Mutating a nanobody against a bacterial excisionase

The surface this nanobody covers on its target, a bacterial excisionase, has two parts: a helix mixing charged and hydrophobic side chains, and a neighboring stretch of strand and loop that carries positive charge and an aromatic ring. Every structure and binding outcome here is a computer prediction, not an assay result.

Target: MTTERWASVEDVARHLGVAKDSVYRWIETRSLPAHKIRRLWKFQLSEVDEWVRAGGADAHDGAAKGGPR

Starting nanobody: QVQLVESGGGLVQAGGSLKVSCAASGRTSLINGMAWFRQAPGKEREFVSGISWDGDANYADSVKGRFTISRDNTKNTVSLQMDSLKPEDTAVYYCAASIRDDDDLYNEELYNYWGQGTQVTVSS

Predicted starting complex, target first:
Amino acid sequence: MTTERWASVEDVARHLGVAKDSVYRWIETRSLPAHKIRRLWKFQLSEVDEWVRAGGADAHDGAAKGGPR
Amino acid sequence: QVQLVESGGGLVQAGGSLKVSCAASGRTSLINGMAWFRQAPGKEREFVSGISWDGDANYADSVKGRFTISRDNTKNTVSLQMDSLKPEDTAVYYCAASIRDDDDLYNEELYNYWGQGTQVTVSS
Repeated sequence: MTTERWASVEDVARHLGVAKDSVYRWIETRSLPAHKIRRLWKFQLSEVDEWVRAGGADAHDGAAKGGPR
Repeated sequence: QVQLVESGGGLVQAGGSLKVSCAASGRTSLINGMAWFRQAPGKEREFVSGISWDGDANYADSVKGRFTISRDNTKNTVSLQMDSLKPEDTAVYYCAASIRDDDDLYNEELYNYWGQGTQVTVSS
């Protein structure tokens, strides 16, 4: 049984030092690893950290499939 | 990416009723909230009614008691039943959808996806 807590959008925003709007946008556009539990966005912060280390938030290395627009 | 298509607009006499619908397609699993906004000529767009991620309905004071929002979960469709229509309800009605799972349904800036609008005209 895992002991890692489920984080909310607000928790992720605080963790990364960004606005909640950025977290929502990244779910949509940059494959931020999000889970949907009973209509709420939930996260494992370990997965979020891995996504950051892979360059997900910057979009230059990890997100460019099919080009911008 | 989500596409929204409104339907059901038209011309109706004051005191009449009309139902507008909004169908979502594409990555609809991203959607948590949907709302109707409207814009009359020469006026700012205003919130009309919204339905939150938990299914709670909210209404602008000007339409409360006359309009009813509903959601069809099987078709990702939101409808607005408009009864006791008045000439001041004349506007283009826009469907909007949000990825957000919070309570801020009134702020149009927080909606990610917008339809093209459907014209509702109420004649006296």

Numbering runs sequentially along each chain, without an antibody scheme. Each variant is built on and compared with the incumbent, the best design to that point. Mutated residues belong to the binder, and their contact partners to the target.

Problem: Ile31, in CDR1, hydrogen-bonds through its backbone to target Lys36. How would predicted affinity compare with Ile31Leu?

Solution: It is roughly unchanged, and the starting design stays. Leucine keeps the bond, which needs no particular side chain.

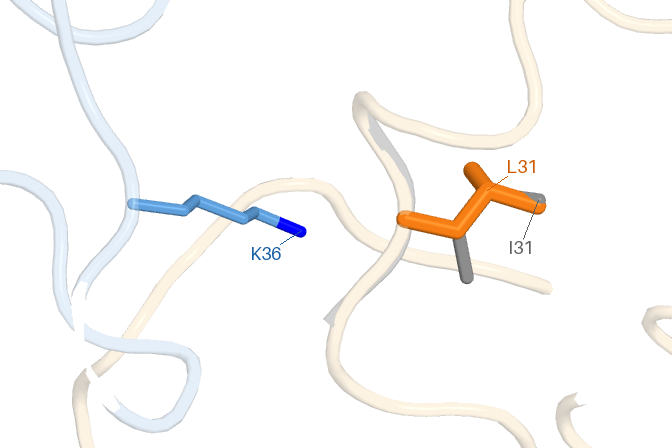
Ile31Leu beside target Lys36, with the old binder laid onto the new pose, the old side chain gray, the new one orange and the target blue. These views use one predicted model apiece and draw its polar contacts as dashes; some don't hold up in repeat predictions, and the text doesn't count them.

Problem: Trp53, in CDR2, lies against target Arg39 and Leu40. Ile99, in CDR3, nestles among Tyr24, Ile27, Glu28 and Trp41. Does Trp53Gln + Ile99Lys make the binder stickier?

Solution: No, it is predicted to be less sticky, and its placement is uncertain. Putting a charge into the largely hydrophobic surroundings of position 99 is a plausible cost, though either mutation could contribute.

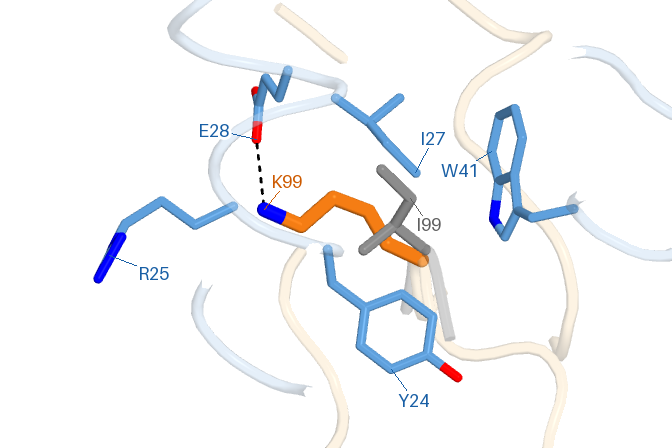
Ile99Lys with target Tyr24, Arg25, Ile27, Glu28 and Trp41.

Problem: In CDR1, the Ser29 backbone and Asn32 both hydrogen-bond to target Lys36. Is Ser29Lys + Asn32Glu positive, negative or null for affinity?

Solution: Strongly negative, the model predicts, with no reliable binding geometry. Lysine may be repelled by Lys36, and glutamate, despite its complementary charge, may fit poorly where asparagine sat.

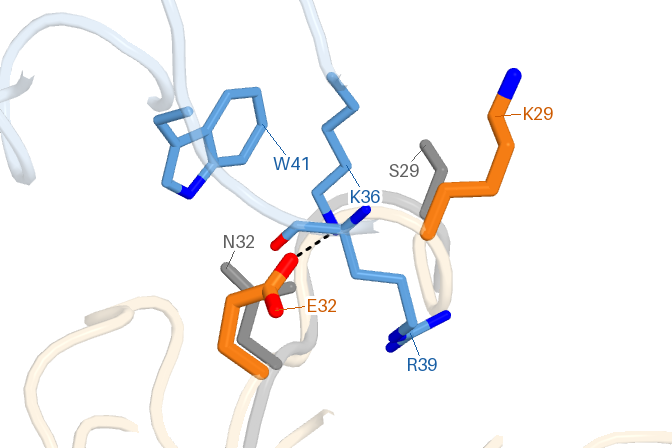
Ser29Lys + Asn32Glu with target Lys36, Arg39 and Trp41.

Problem: In CDR3, Arg100 forms a salt bridge with target Asp21 and leans on Tyr24, close to the like-charged Lys20. Tyr113 touches and hydrogen-bonds to Glu28. Does Arg100Phe + Tyr113Leu give a stronger binder, a weaker one or no change?

Solution: A much weaker binder is predicted, without a dependable pose. Neither new side chain can hydrogen-bond, so the target's two acids probably lose partners.

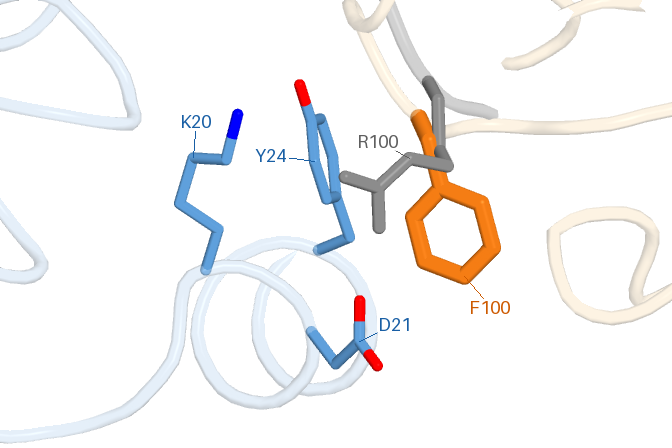
Arg100Phe, laid onto the earlier pose, with target Lys20, Asp21 and Tyr24.

Problem: Trp53 rests against target Arg39 and Leu40, and its backbone bonds to Arg39. Does Trp53Asp enhance binding?

Solution: No, computed binding is essentially unaltered, and the incumbent stays. Aspartate keeps only side-on contact with Arg39. Either the big ring adds little, or a negative charge near the arginine makes up for it.

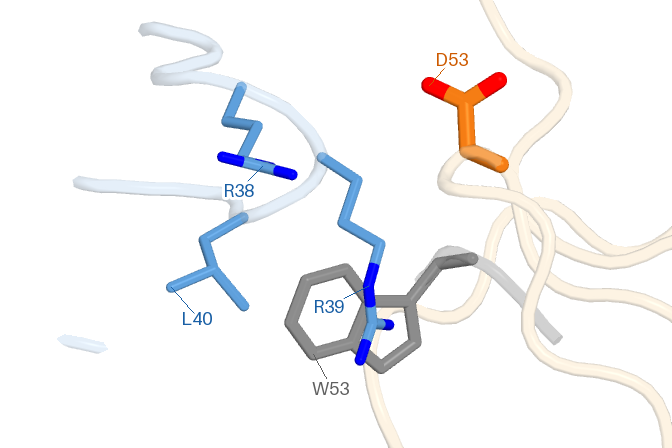
Trp53Asp with target Arg38, Arg39 and Leu40.

Problem: Asn32 bonds to target Lys36. Asp101, in CDR3, sits against Tyr24, Leu40 and Trp41, hydrogen-bonding to Tyr24 and the Trp41 backbone. Is Asn32Tyr + Asp101Val affinity-enhancing, affinity-reducing or neutral?

Solution: It is predicted to be sharply affinity-reducing, and the model cannot settle on a pose. Valine cannot supply aspartate's side-chain hydrogen bonds, and tyrosine may crowd position 32.

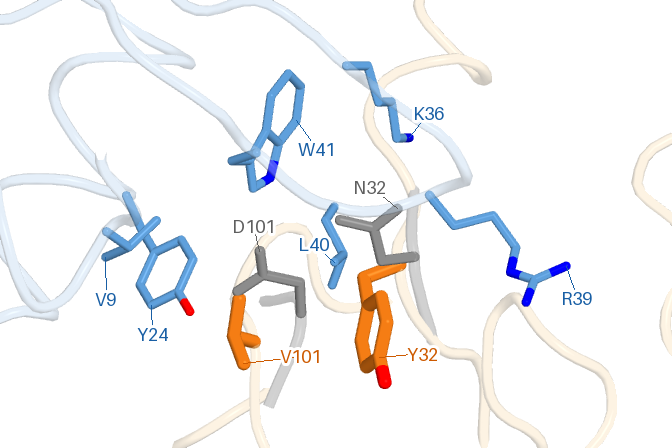
Asn32Tyr + Asp101Val, laid onto the earlier pose, with target Tyr24, Lys36, Arg39, Leu40 and Trp41.

Problem: Next to Asp101 and its bonds to target Tyr24 and Trp41, Asp102 forms a salt bridge with Lys20. Imagine a version differing only by Asp101Gly + Asp102Tyr. How would its affinity compare?

Solution: Predicted affinity is far lower, and the placement is unreliable. Both acidic groups disappear, and glycine may also loosen the loop.

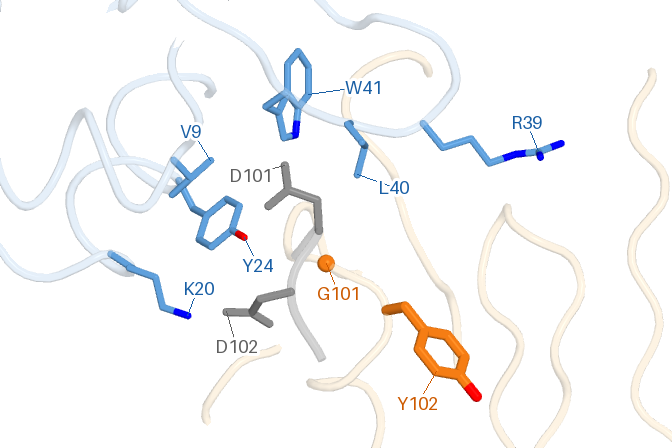
Asp101Gly + Asp102Tyr with target Lys20, Tyr24, Leu40 and Trp41.

Problem: Arg100 pairs with target Asp21 and lies along Tyr24. Does Arg100Lys make the binder stickier?

Solution: No, the prediction is less sticky, with an uncertain pose. Charge alone is apparently not enough. Arginine's flat guanidinium group may be better at engaging an acid while resting on a ring.

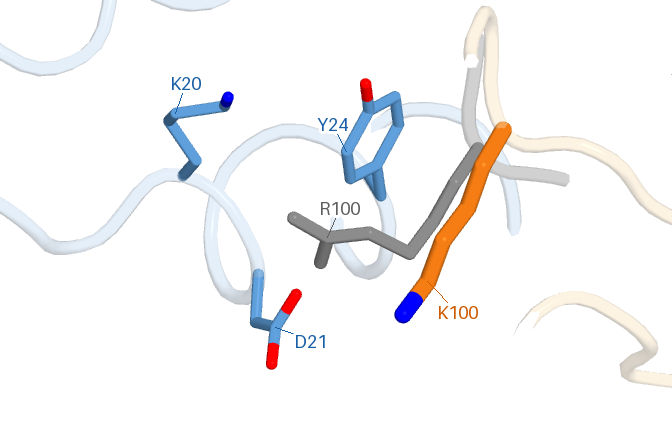
Arg100Lys with target Lys20, Asp21 and Tyr24.

Problem: Asn32 hydrogen-bonds to target Lys36. Rate Asn32Tyr, on its own, as positive, negative or null.

Solution: Negative, by prediction, with no trustworthy placement. The site seems to prefer a compact polar residue. The loss is smaller than with Asn32Tyr + Asp101Val, which suggests that the valine carries its own cost.

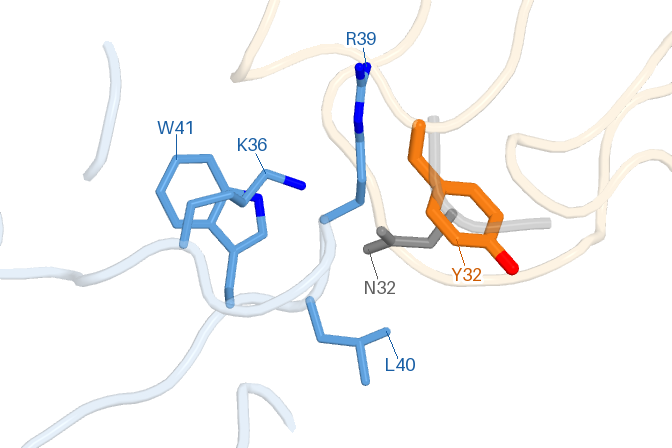
Asn32Tyr with target Lys36, Arg39, Leu40 and Trp41.

Problem: Asp101 bonds to target Tyr24 and Trp41, and Asp102 to Lys20. Sort Asp101Asn + Asp102Tyr into a bin: stronger, weaker or no change.

Solution: Weaker, according to the model, and the pose is doubtful. The drop is milder than with glycine at 101 beside the same tyrosine, perhaps because asparagine retains aspartate's shape and some hydrogen bonding.

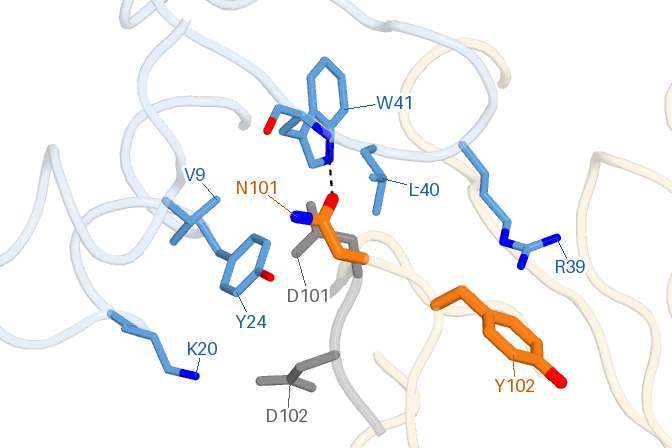
Asp101Asn + Asp102Tyr with target Lys20, Tyr24, Leu40 and Trp41.

Problem: Leu30, in CDR1, touches target Trp41. Does Leu30Trp enhance binding?

Solution: Yes, it enhances predicted binding and becomes the incumbent. Tryptophan reaches Ile27 and Glu28 as well as Trp41, probably covering more hydrophobic surface. Binder Ile31 loses its backbone bond to Lys36, while binder Asn32 now touches Arg39 and bonds to its backbone.

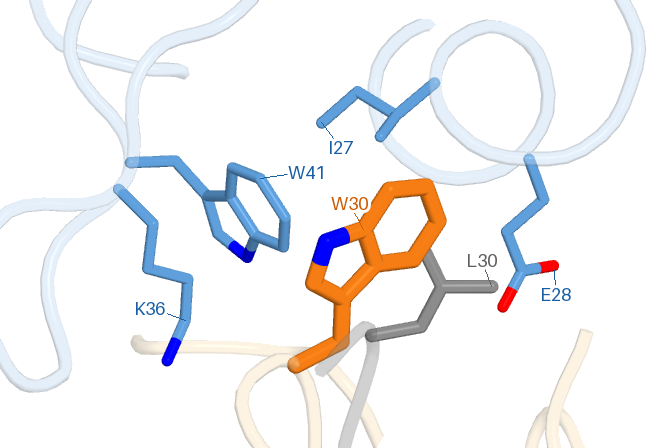
Leu30Trp with target Ile27, Glu28, Lys36 and Trp41.

Problem: In CDR3, Tyr111 has no lasting target contact, while Asn112 touches and hydrogen-bonds to Glu28. Classify Tyr111Phe + Asn112Arg as enhancing, reducing or neutral.

Solution: Affinity-enhancing in the prediction, so both mutations are carried forward. Arg112 forms salt bridges with target Asp21 and Glu28, despite the nearby Arg25, and binder Ile99 gains contact with Ile27. Phe111 stays off the target. The salt bridges are the likeliest explanation, but neither mutation is tested alone.

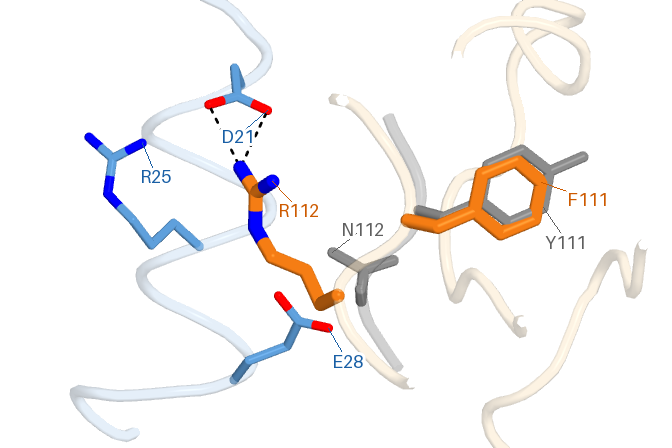
Tyr111Phe + Asn112Arg with target Asp21, Arg25 and Glu28.

Problem: Leu110, in CDR3, just grazes target Asp21. How would affinity compare with Leu110Gln?

Solution: Modelled affinity is comparable, and the incumbent stays. Glutamine makes no persistent contact, so the position appears peripheral.

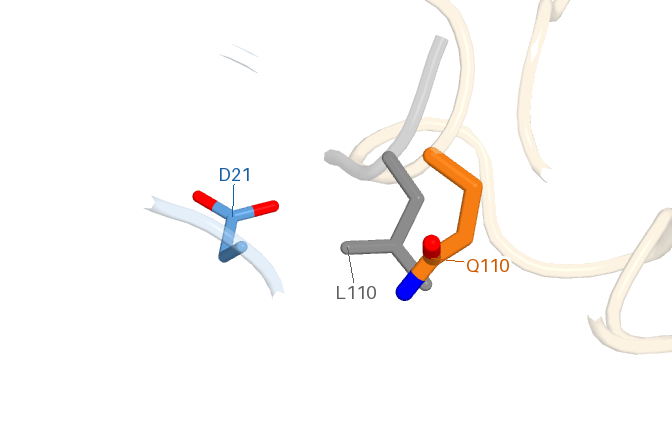
Leu110Gln with target Asp21.

Problem: Trp30 and Ile99 both press against target Ile27, Glu28 and Trp41, and Ile99 also meets Tyr24. Does Trp30Ala + Ile99His make the binder stickier?

Solution: No, it is predicted to be far less sticky. Ala30 reaches only Trp41. His99 bonds to the Tyr24 backbone and keeps a backbone bond to Trp41, but stops packing against Ile27 and Trp41. Binder Asp102 loses its bridge to Lys20, while binder Arg27 gains one to Glu28. The new polar contacts apparently cannot replace the hydrophobic cover.

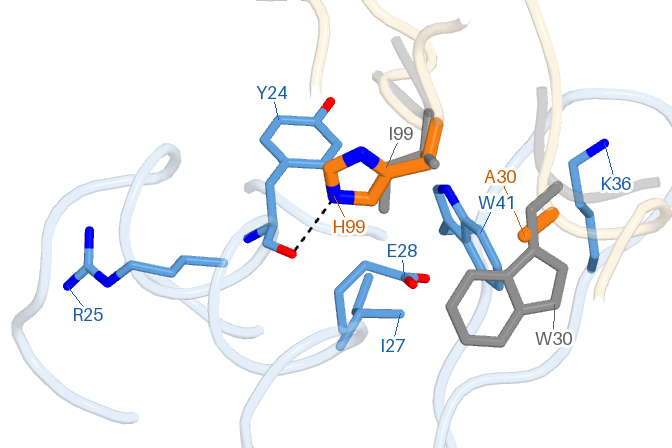
Trp30Ala + Ile99His with target Tyr24, Ile27, Glu28 and Trp41.

Problem: Trp30 spans target Ile27, Glu28 and Trp41, and Arg112 bridges Asp21 and Glu28. Is Trp30Leu + Arg112Ser positive, negative or null?

Solution: Strongly negative is the prediction. The binder shifts, Leu30 keeps to Trp41 and a backbone bond with Lys36, and Ser112 only brushes Glu28. Both shorter side chains give up contact with the helix, which probably explains the loss.

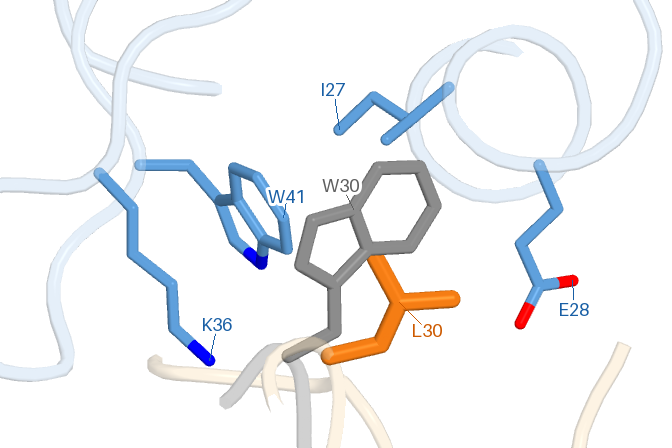
Trp30Leu with target Ile27, Glu28, Lys36 and Trp41.

Problem: Asn32 bonds to target Lys36 and the Arg39 backbone, and Trp53 now lies against Arg38 and Arg39. Does Asn32Gln + Trp53Tyr give a stronger binder, a weaker one or no change?

Solution: A much weaker one, as computed. Gln32 keeps Arg39 but loses Lys36, and Tyr53 loses Arg38. Backbone bonds from binder Ser29 to Lys36 and binder Asp101 to Arg39 also go. Since position 53 earlier tolerated aspartate, the longer side chain at 32 is the likelier cause, though this is unproven.

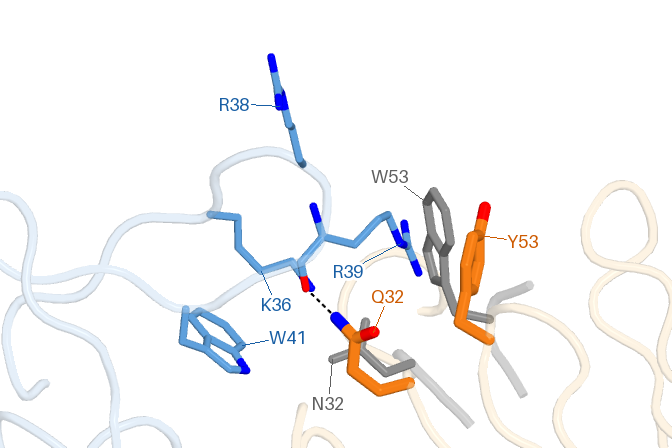
Asn32Gln + Trp53Tyr with target Lys36, Arg38, Arg39 and Trp41.

Problem: Asp54 and Asn58, in CDR2, have no consistent contact with the target. Does Asp54Glu + Asn58Lys enhance binding?

Solution: Yes, predicted binding improves, and this variant becomes the incumbent. Glu54 forms a salt bridge with target Arg39, and binder Arg112 now rests against Arg25. Lys58 remains out of contact. Glutamate's extra reach probably helps, although a contribution from the lysine cannot be excluded.

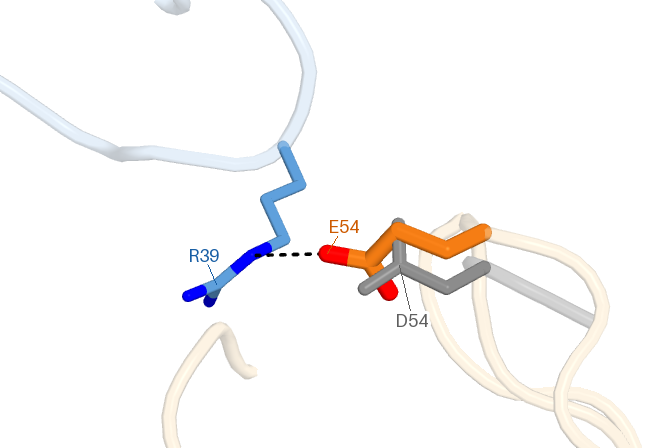
Asp54Glu with target Arg39.

Problem: The Ser29 backbone bonds to target Lys36, and Asp102 pairs with Lys20. Is Ser29Val + Asp102Thr enhancing, reducing or neutral?

Solution: The model finds it affinity-reducing. Val29 keeps the backbone bond, but Thr102 merely skims Tyr24, and binder Asp101 loses its backbone bond to that tyrosine. The missing Lys20 salt bridge is the most plausible cost.

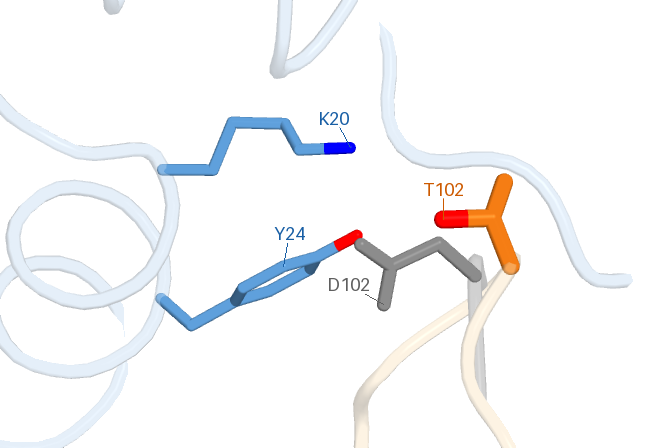
Asp102Thr with target Lys20 and Tyr24.

Problem: Arg100 pairs with target Asp21 and rests on Tyr24, while Arg112 pairs with Asp21 and Glu28. How would affinity compare with Arg100Tyr + Arg112Thr?

Solution: Predicted affinity is lower. Tyr100 hydrogen-bonds to Asp21 and still meets Tyr24, but Thr112 hardly reaches Glu28, and binder Ile99 loses packing against Ile27, Glu28 and Trp41. Neutral side chains seem to be poor substitutes for these salt bridges.

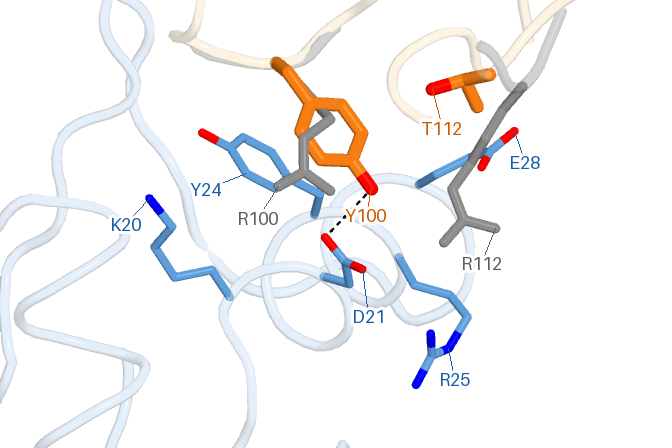
Arg100Tyr + Arg112Thr with target Lys20, Asp21, Tyr24, Arg25 and Glu28.

The best design overall carries Leu30Trp + Asp54Glu + Asn58Lys + Tyr111Phe + Asn112Arg. It is predicted to bind far better than the start, with a confidently modelled interface.

Final nanobody: QVQLVESGGGLVQAGGSLKVSCAASGRTSWINGMAWFRQAPGKEREFVSGISWEGDAKYADSVKGRFTISRDNTKNTVSLQMDSLKPEDTAVYYCAASIRDDDDLYNEELFRYWGQGTQVTVSS

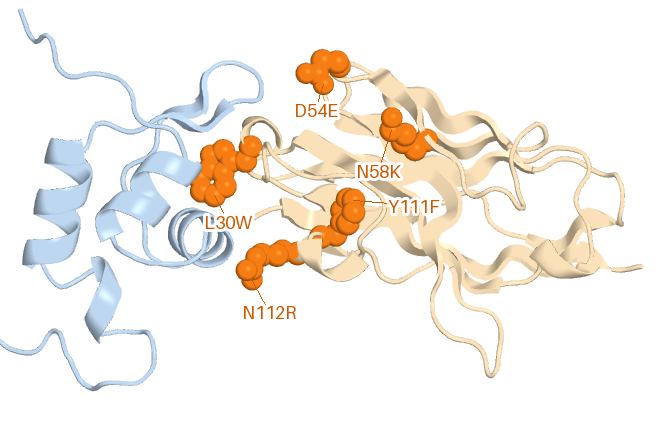
The whole final complex, with the target pale blue, the binder pale orange and side chains that differ from the start as orange spheres.

Against this target, the predictions favor hydrophobic cover over the patch around Tyr24, Ile27 and Trp41, supplied by a large aromatic at binder position 30 and isoleucine at 99. Beside it, they favor short polar side chains: Asp101 for target Tyr24 and the Trp41 backbone, and Asn32 for Lys36 and the Arg39 backbone.

Around that core, they favor matched charges with enough reach. Binder Arg100 and Arg112 serve target Asp21 and Glu28, helped by a hydrogen bond from binder Tyr113 to Glu28. Binder Asp102 meets Lys20, and Glu54 meets Arg39. Several of these preferences are inferred from paired mutations.

Binder positions 31, 53 and 110 each tolerate the single substitution tried. The predictions argue against lengthening residue 32, shrinking residue 30, putting polar groups at 99, removing the acids at 101 and 102, or replacing the arginines at 100 and 112, even with lysine in the case of 100.